# Editing a minibinder against a Gp49 family protein

Target, a Gp49 family protein from Gammaproteobacteria: MAPRVTKAQIDSLMERVTYTVEQRPGGTTSTFVHAFLDGKFFLATGFSACVNAENFDAEIGERMARGNAEKSAENKLWELEG

Starting minibinder, 80 residues: NKESEFDFEGRRFRVAVTTLPKGNPYVNLEDVTPDPPPFKPTPEQVAEIAAEVIARLPPGATDDERANLVRAIAAFLARQ

Folding the sequences together gives this model.
């Protein structure tokens, strides 16, 4: 069965995805990035953790978790729209 | 970035380990189980999942690094 949804349509939806960041809950080296469509519909959460706590870098932690969240959000959109 | 998967009690987890130029590894962890039921792991289950992740790290992780990662994974699992 040919898909009814195109990559261009998914890419357009991804432009409406926004993210919130939760860093170091409980003092851990973790970062969580939560992805939402239109600021309300939850799509996915990305998670990253730094192994060496002394080398934790907030920008790196967010970037790693954000990349994971973006990929997961895109996969979720394909699932929902397909 | 090295990616692998492991199974735990009917769930499948995906682990990615990224080693940055200064040798500071970062871990991504994802539950890729289709339609997973709610999961409230015991401390023993958290430790077992963490051990699988730790086994995928470059050799030489210190006790402090292992303990910190266990706490981070516990935080991840608390949100599943």
């Amino acid at each position: 069965m040919a898909p009814r949804v195109t990559k261009a349509q998914i890419d357009s939806l991804m432009e409406r995805v926004t993210y919130t960041v939760e860093q170091r809950p409980g003092g851990t080296t973790s970062t969580f990035v939560h992805a939402f469509l239109d600021g309300k519909f939850f799509l996915a959460t990305g998670f990253s953790a730094c192994v060496n706590a002394e080398n934790f870098d907030a920008e790196i932690g967010e970037r790693m978790a954000r990349g994971n969240a973006e990929k997961s959000a895109e996969n979720k959109l394909w699932e929902l729209e397909g | 970035n090295k990616e692998s998967e492991f199974d735990f009690e009917g769930r499948r987890f995906r682990v990615a380990v990224t080693t940055l130029p200064k040798g500071n590894p970062y871990v991504n962890l994802e539950d890729v189980t289709p339609d997973p039921p709610p999961f409230k792991p015991t401390p023993e289950q958290v430790a077992e999942i963490a051990a699988e992740v730790i086994a995928r790290l470059p050799p030489g992780a210190t006790d402090d690094e292992r303990a910190n990662l266990v706490r981070a994974i516990a935080a991840f699992l608390a949100r599943q």

The site spanned a target strand (F47 to C50), the following loop (V51 to D57) and a helix bearing I60, M64 and N68, with T28, T29 and F32 alongside. The binder paired its third strand with the target's and laid its second helix beside them.

All structures and changes in binding were computed, not measured. Each trial edited the parent sequence, the best design up to that point, and edits were discarded unless described as carried forward.

## Trial 1: L69A

Binder L69, in the second helix, only grazed target A49. Entry for L69A: no predicted change from the parent sequence. The alanine made no steady contact, while binder N68 gained hydrogen bonds to the target and binder N28 lost its own. The leucine had probably contributed little.

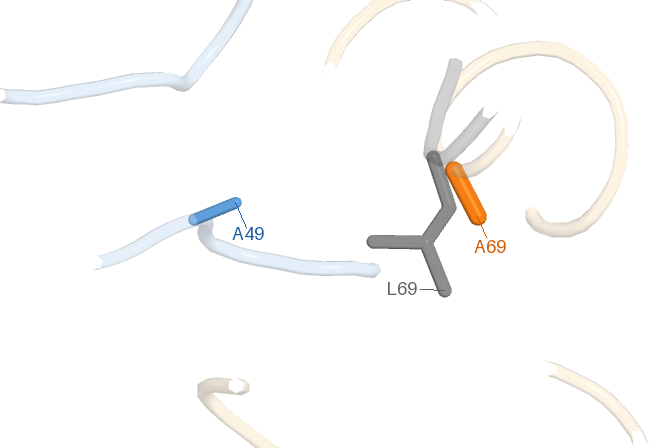
L69A beside target A49, with the old side chain in gray, the new one in orange and target residues in blue. Only one of the repeated predictions is pictured each time, with dashes for its possible hydrogen bonds; the text follows the consensus of the predictions, so the two can differ.

## Trial 2: A72E

Binder A72, also in the second helix, lightly touched target T28, T29, S30, F47 and A49. What A72E produced was much weaker predicted binding. The glutamate pressed against target T28, T29 and A49 and hydrogen-bonded to T29, but binder A75 lost target F32. Fitting a charged group into so enclosed a space probably cost more than the bonds repaid.

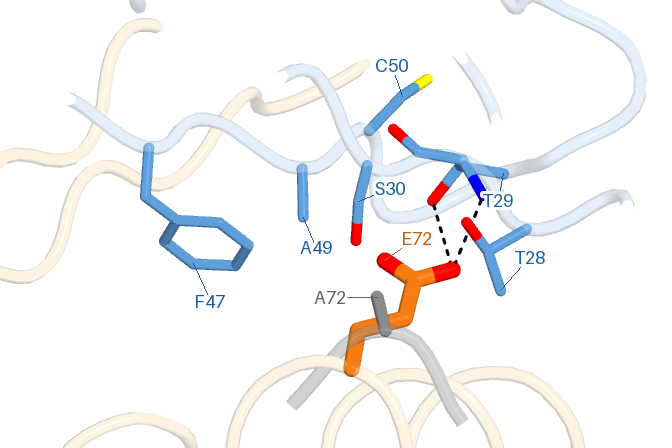
A72E among target T28, T29, S30, F47, A49 and C50.

## Trial 3: N28T and R79L

Binder N28, in the third strand, hydrogen-bonded to the backbone of target F47 and M64 and touched target N68. Binder R79, ending the second helix, formed a salt bridge with target E22 and lay against P25 and F32. N28T with R79L was likely a wash. The threonine met target S48 and N68, and the leucine met F32 and T45. New contacts, including a salt bridge from binder E30 to target K71, may have offset the lost polar ones.

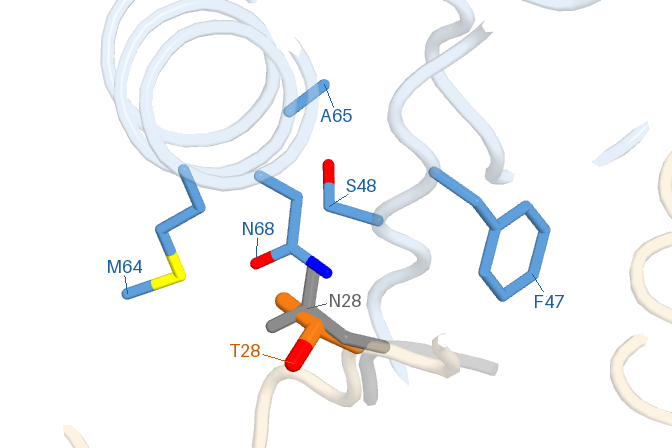
N28T near target F47, S48, M64 and N68.

## Trial 4: L29Y

Binder L29, in the third strand, rested against target F47. The binder bearing L29Y was predicted to engage the target far less tightly than the parent sequence did. It could not be placed reliably on the target, so no contacts could be read. The larger, more polar tyrosine may have fitted poorly here.

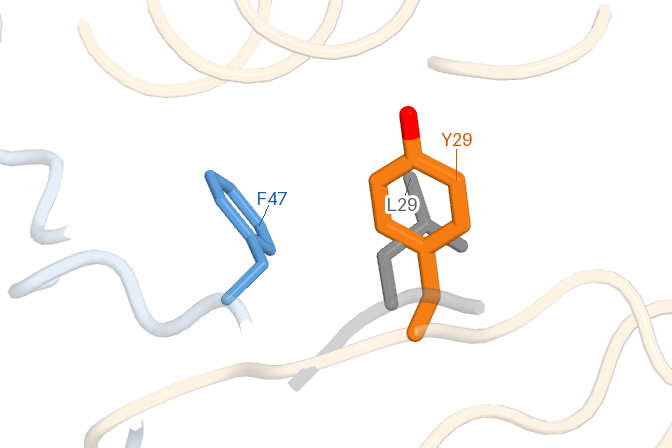
L29Y with target F47.

## Trial 5: T18L and P25W

Binder T18, in the second strand, touched target M64. Binder P25, in the loop before the third strand, touched target V51 and shared a backbone hydrogen bond with it. The T18L/P25W variant's affinity was estimated to be lower than that of the parent sequence. Both replacements kept those contacts, so their bulk found no new partners, and binder N28 lost its hydrogen bonds. Neither edit could be singled out.

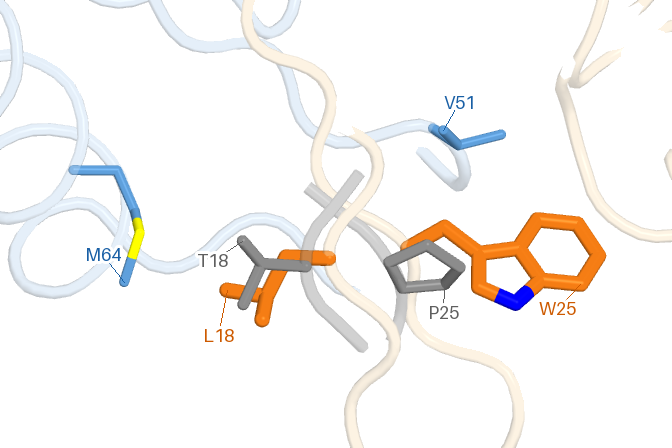
P25W and T18L with target V51 and M64.

## Trial 6: N24S

Binder loop residue N24 lay against target N55 and hydrogen-bonded to its backbone. Entry for N24S: a predicted improvement on the parent sequence. The serine bonded instead to the backbone of target V51 and N52, and binder N68 gained hydrogen bonds to target T29, C50 and V51. The shorter side chain may have let the two loops settle closer together. N24S was carried forward.

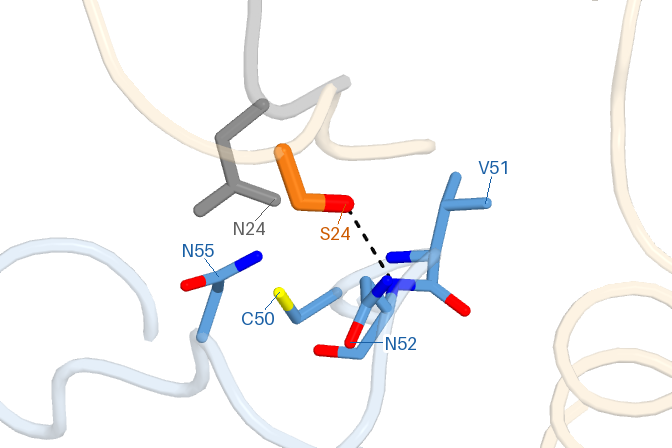
N24S near target C50, V51, N52 and N55.

## Trial 7: L29D and F76Y

Binder L29 and the second helix's F76 both contacted target F47, and F76 also reached F32. What L29D and F76Y produced together was far weaker modelled binding. Both kept their partners, though binder S24 lost its bond to target V51. A charge and a hydroxyl probably suited this aromatic patch poorly, but their effects were not separated.

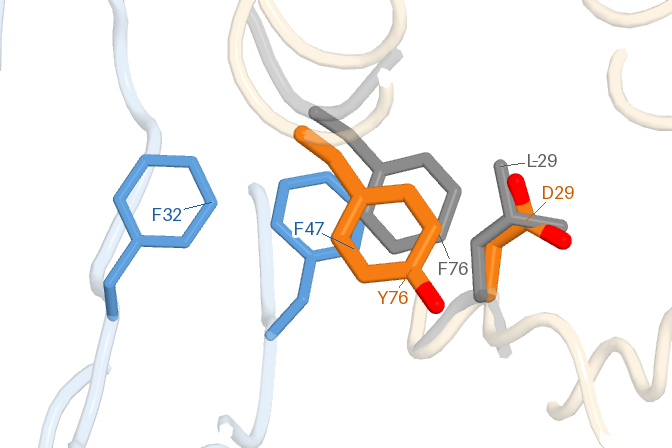
F76Y and L29D against target F32 and F47.

## Trial 8: N68R

Binder N68, in the second helix, hydrogen-bonded to target T29 and the backbone of C50 and V51. N68R was likely a large setback. The arginine made none of these bonds and lay against target A53 instead. A compact amide can both donate and accept hydrogen bonds, and arginine was probably too long to take its place.

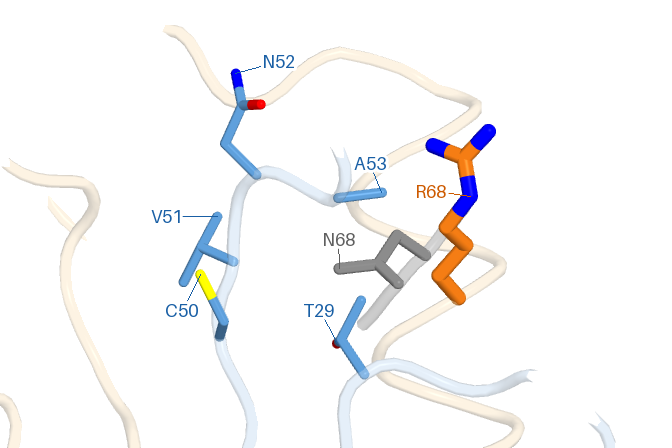
N68R near target T29, C50, V51, N52 and A53.

## Trial 9: E65L

Binder E65, early in the second helix, touched target V51 and N52 and hydrogen-bonded to N52. The binder bearing E65L was expected to engage the target about as tightly as the parent sequence did. The leucine kept only V51. Nonpolar contact with that valine may have made up for the lost bond.

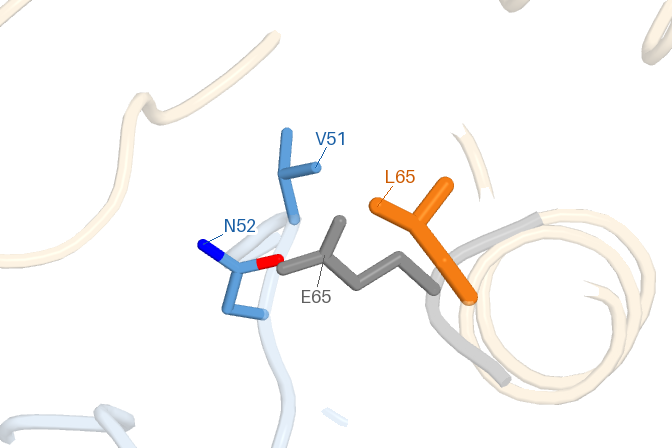
E65L beside target V51 and N52.

## Trial 10: N68Y and A75I

Binder N68 bridged target T29 and the C50–V51 backbone, while binder A75, further along the helix, touched target F32. The N68Y/A75I variant's affinity was estimated to be far below that of the parent sequence. The tyrosine merely brushed target G27, T28 and T29, and the isoleucine reached P25 as well as F32. Losing the asparagine's bonds was a plausible cause, as in trial 8, though A75I may have contributed.

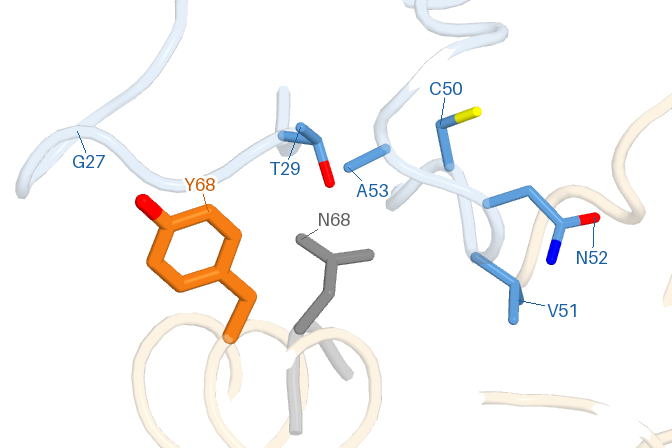
N68Y near target G27, T29, C50, V51, N52 and A53.

## Trial 11: Y26W and A72E

Binder Y26, in the third strand, nestled among target A49, C50, I60, G61 and M64 and hydrogen-bonded to the D57 backbone. Binder A72 lightly touched target T28, S30, F47 and A49. Entry for Y26W with A72E: a large predicted regression from the parent sequence. The tryptophan added target F56 but lost the hydrogen bond. The glutamate bonded to target T29 and S30, while binder N68 lost its bond to T29. Given trial 2, A72E was the likelier cause.

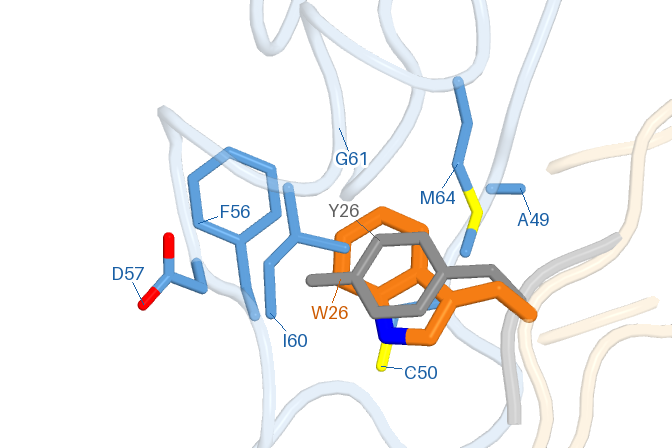
Y26W among target A49, C50, F56, D57, I60, G61 and M64.

## Trial 12: L69F

Binder L69 now rested against target V51. What L69F produced was much weaker predicted binding. The phenylalanine touched target A49 as well as V51, with no contacts lost to explain the drop. Since alanine had been tolerated earlier, the ring may simply have been too bulky.

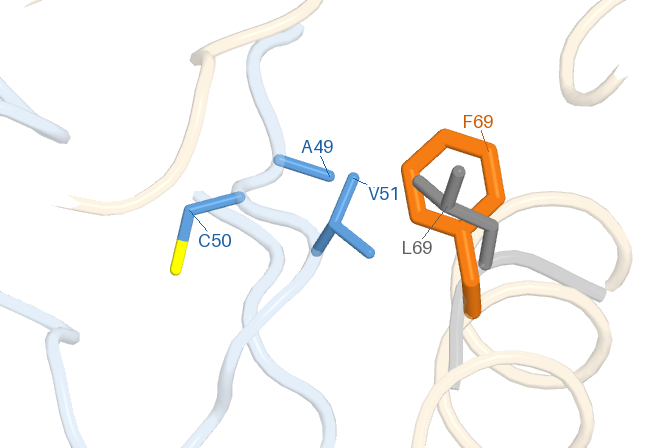
L69F next to target A49, C50 and V51.

## Trial 13: T18S and S24D

Binder T18 touched target M64, and binder S24 bonded to the backbone of target V51 and N52. T18S with S24D was likely a major setback. The new serine hardly reached M64, and the aspartate turned to target N55, the partner of the original asparagine. Thinner packing, the added charge or both could have been responsible.

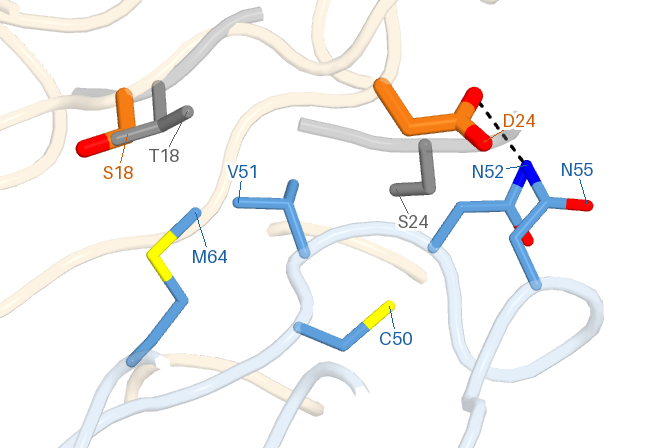
S24D and T18S with target C50, V51, N52, N55 and M64.

## Trial 14: P25V

Binder P25 touched target V51 and paired with its backbone. The binder bearing P25V was predicted to engage the target about as tightly as the parent sequence did. Valine kept both interactions, probably because it is similar in size and the hydrogen bond needs no particular side chain. Binder S24 lost its contacts with target V51 and N52, so those alone may not have explained the gain in trial 6.

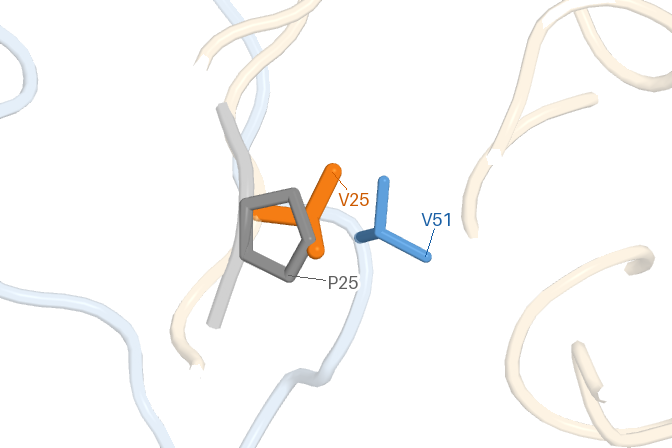
P25V against target V51.

## Trial 15: Y26W

Binder Y26 sat between the target's strand and helix, bonded to the backbone of target D57. The Y26W variant's affinity was estimated to be close to that of the parent sequence. The tryptophan kept target A49, C50, I60 and G61 and gained F56, giving up M64 and the hydrogen bond. The groove apparently accepted either large ring, which again implicated A72E in trial 11.

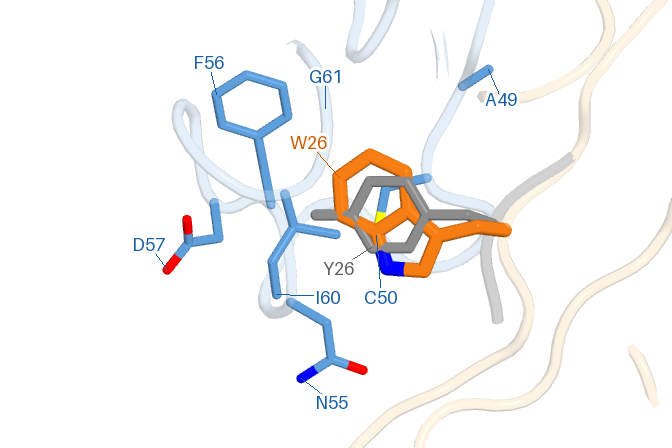
Y26W among target A49, C50, N55, F56, D57, I60 and G61.

## Trial 16: Y26F and R71H

Binder Y26 filled that groove, while binder R71, in the second helix, skimmed target G27 and T28. Entry for Y26F with R71H: a steep predicted regression from the parent sequence. The phenylalanine kept the packing without the bond to target D57, and the histidine grazed only T28. Tryptophan had lacked that bond at no evident cost, so the contacts did not explain the drop, and neither edit was isolated.

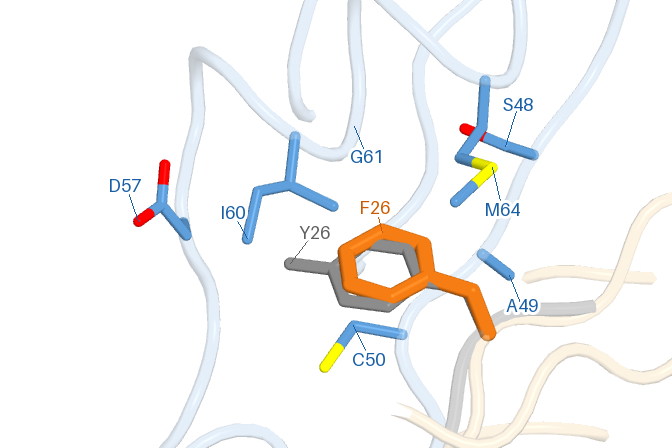
Y26F among target S48, A49, C50, D57, I60, G61 and M64.

## Trial 17: L29Y

Binder L29, which contacted target F47, was changed to tyrosine again, now alongside S24. What L29Y produced was far weaker modelled binding. This time the tyrosine could be placed against F47, but binder A75 lost target F32 and binder R79 lost target P25, while other helix contacts formed. The ring may have nudged the second helix out of position.

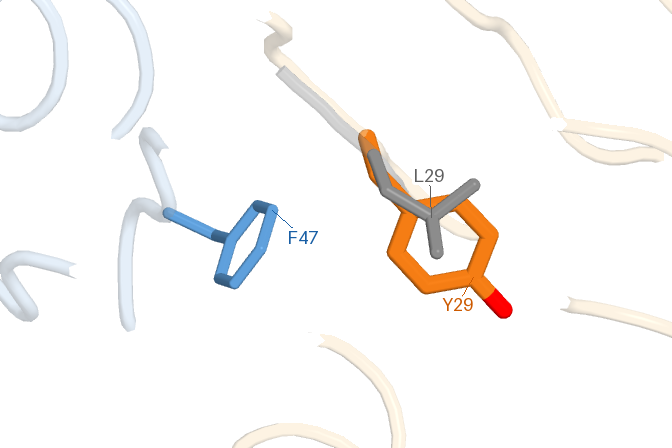
L29Y beside target F47.

## Trial 18: P58V and E65D

Binder P58, in the loop before the second helix, had no lasting target contact. Binder E65 touched target V51 and N52 and bonded to N52. P58V with E65D was likely an improvement. The valine took over contact with target V51 from binder L57, and the shorter aspartate kept both V51 and the bond to N52. Binder R71 also gained a hydrogen bond to the backbone of target G26. A snugger fit around V51 was a plausible reason, though neither edit was tested alone. Both were carried forward.

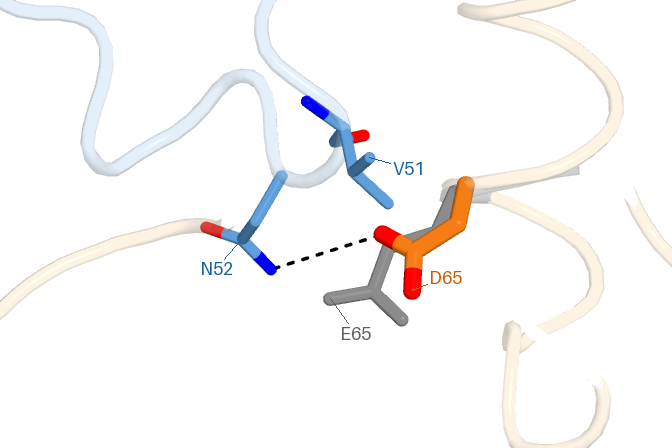
E65D beside target V51 and N52.

## The final design

The best design carried N24S, P58V and E65D. It was predicted to bind far better than the starting design, with a confidently modelled interface.

Final sequence: NKESEFDFEGRRFRVAVTTLPKGSPYVNLEDVTPDPPPFKPTPEQVAEIAAEVIARLVPGATDDDRANLVRAIAAFLARQ

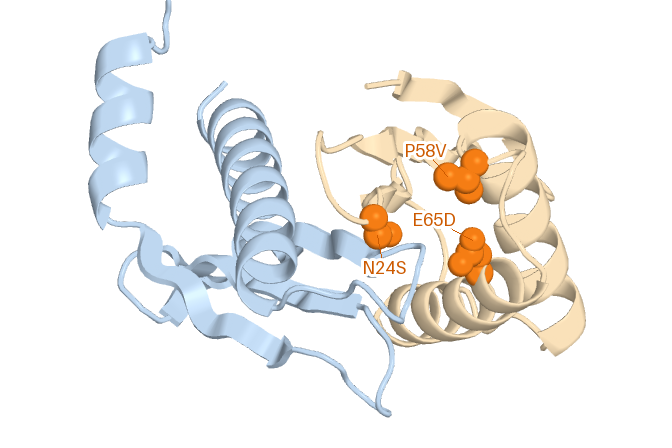
The whole final complex, with the target in pale blue, the binder in pale orange and side chains that differ from the start as orange spheres.

## What this target wants from a binder

The predictions favored backbone pairing of binder positions 25 and 27 with target V51 and A49, and a large aromatic, tyrosine or tryptophan, at binder 26 in the groove beside target I60. Binder positions 25, 58, 65 and 69 surrounded target V51 with modestly sized side chains. Binder L29, A75 and F76 gave nonpolar cover to target F47 and F32.

Among polar residues, the predictions favored serine at binder 24, near the target's V51–N52 backbone, and asparagine at binder 68, linking target T29 to the C50–V51 backbone. The hydrogen bonds of binder N28 appeared dispensable.

They disfavored tyrosine at binder 29, phenylalanine at 69, glutamate at 72 and long or bulky replacements at 68. Aspartate at binder 24 or 29 was also suspect, though tried only in pairs. Added contacts often failed to improve predicted binding, and side chains sized to the available space generally fared best.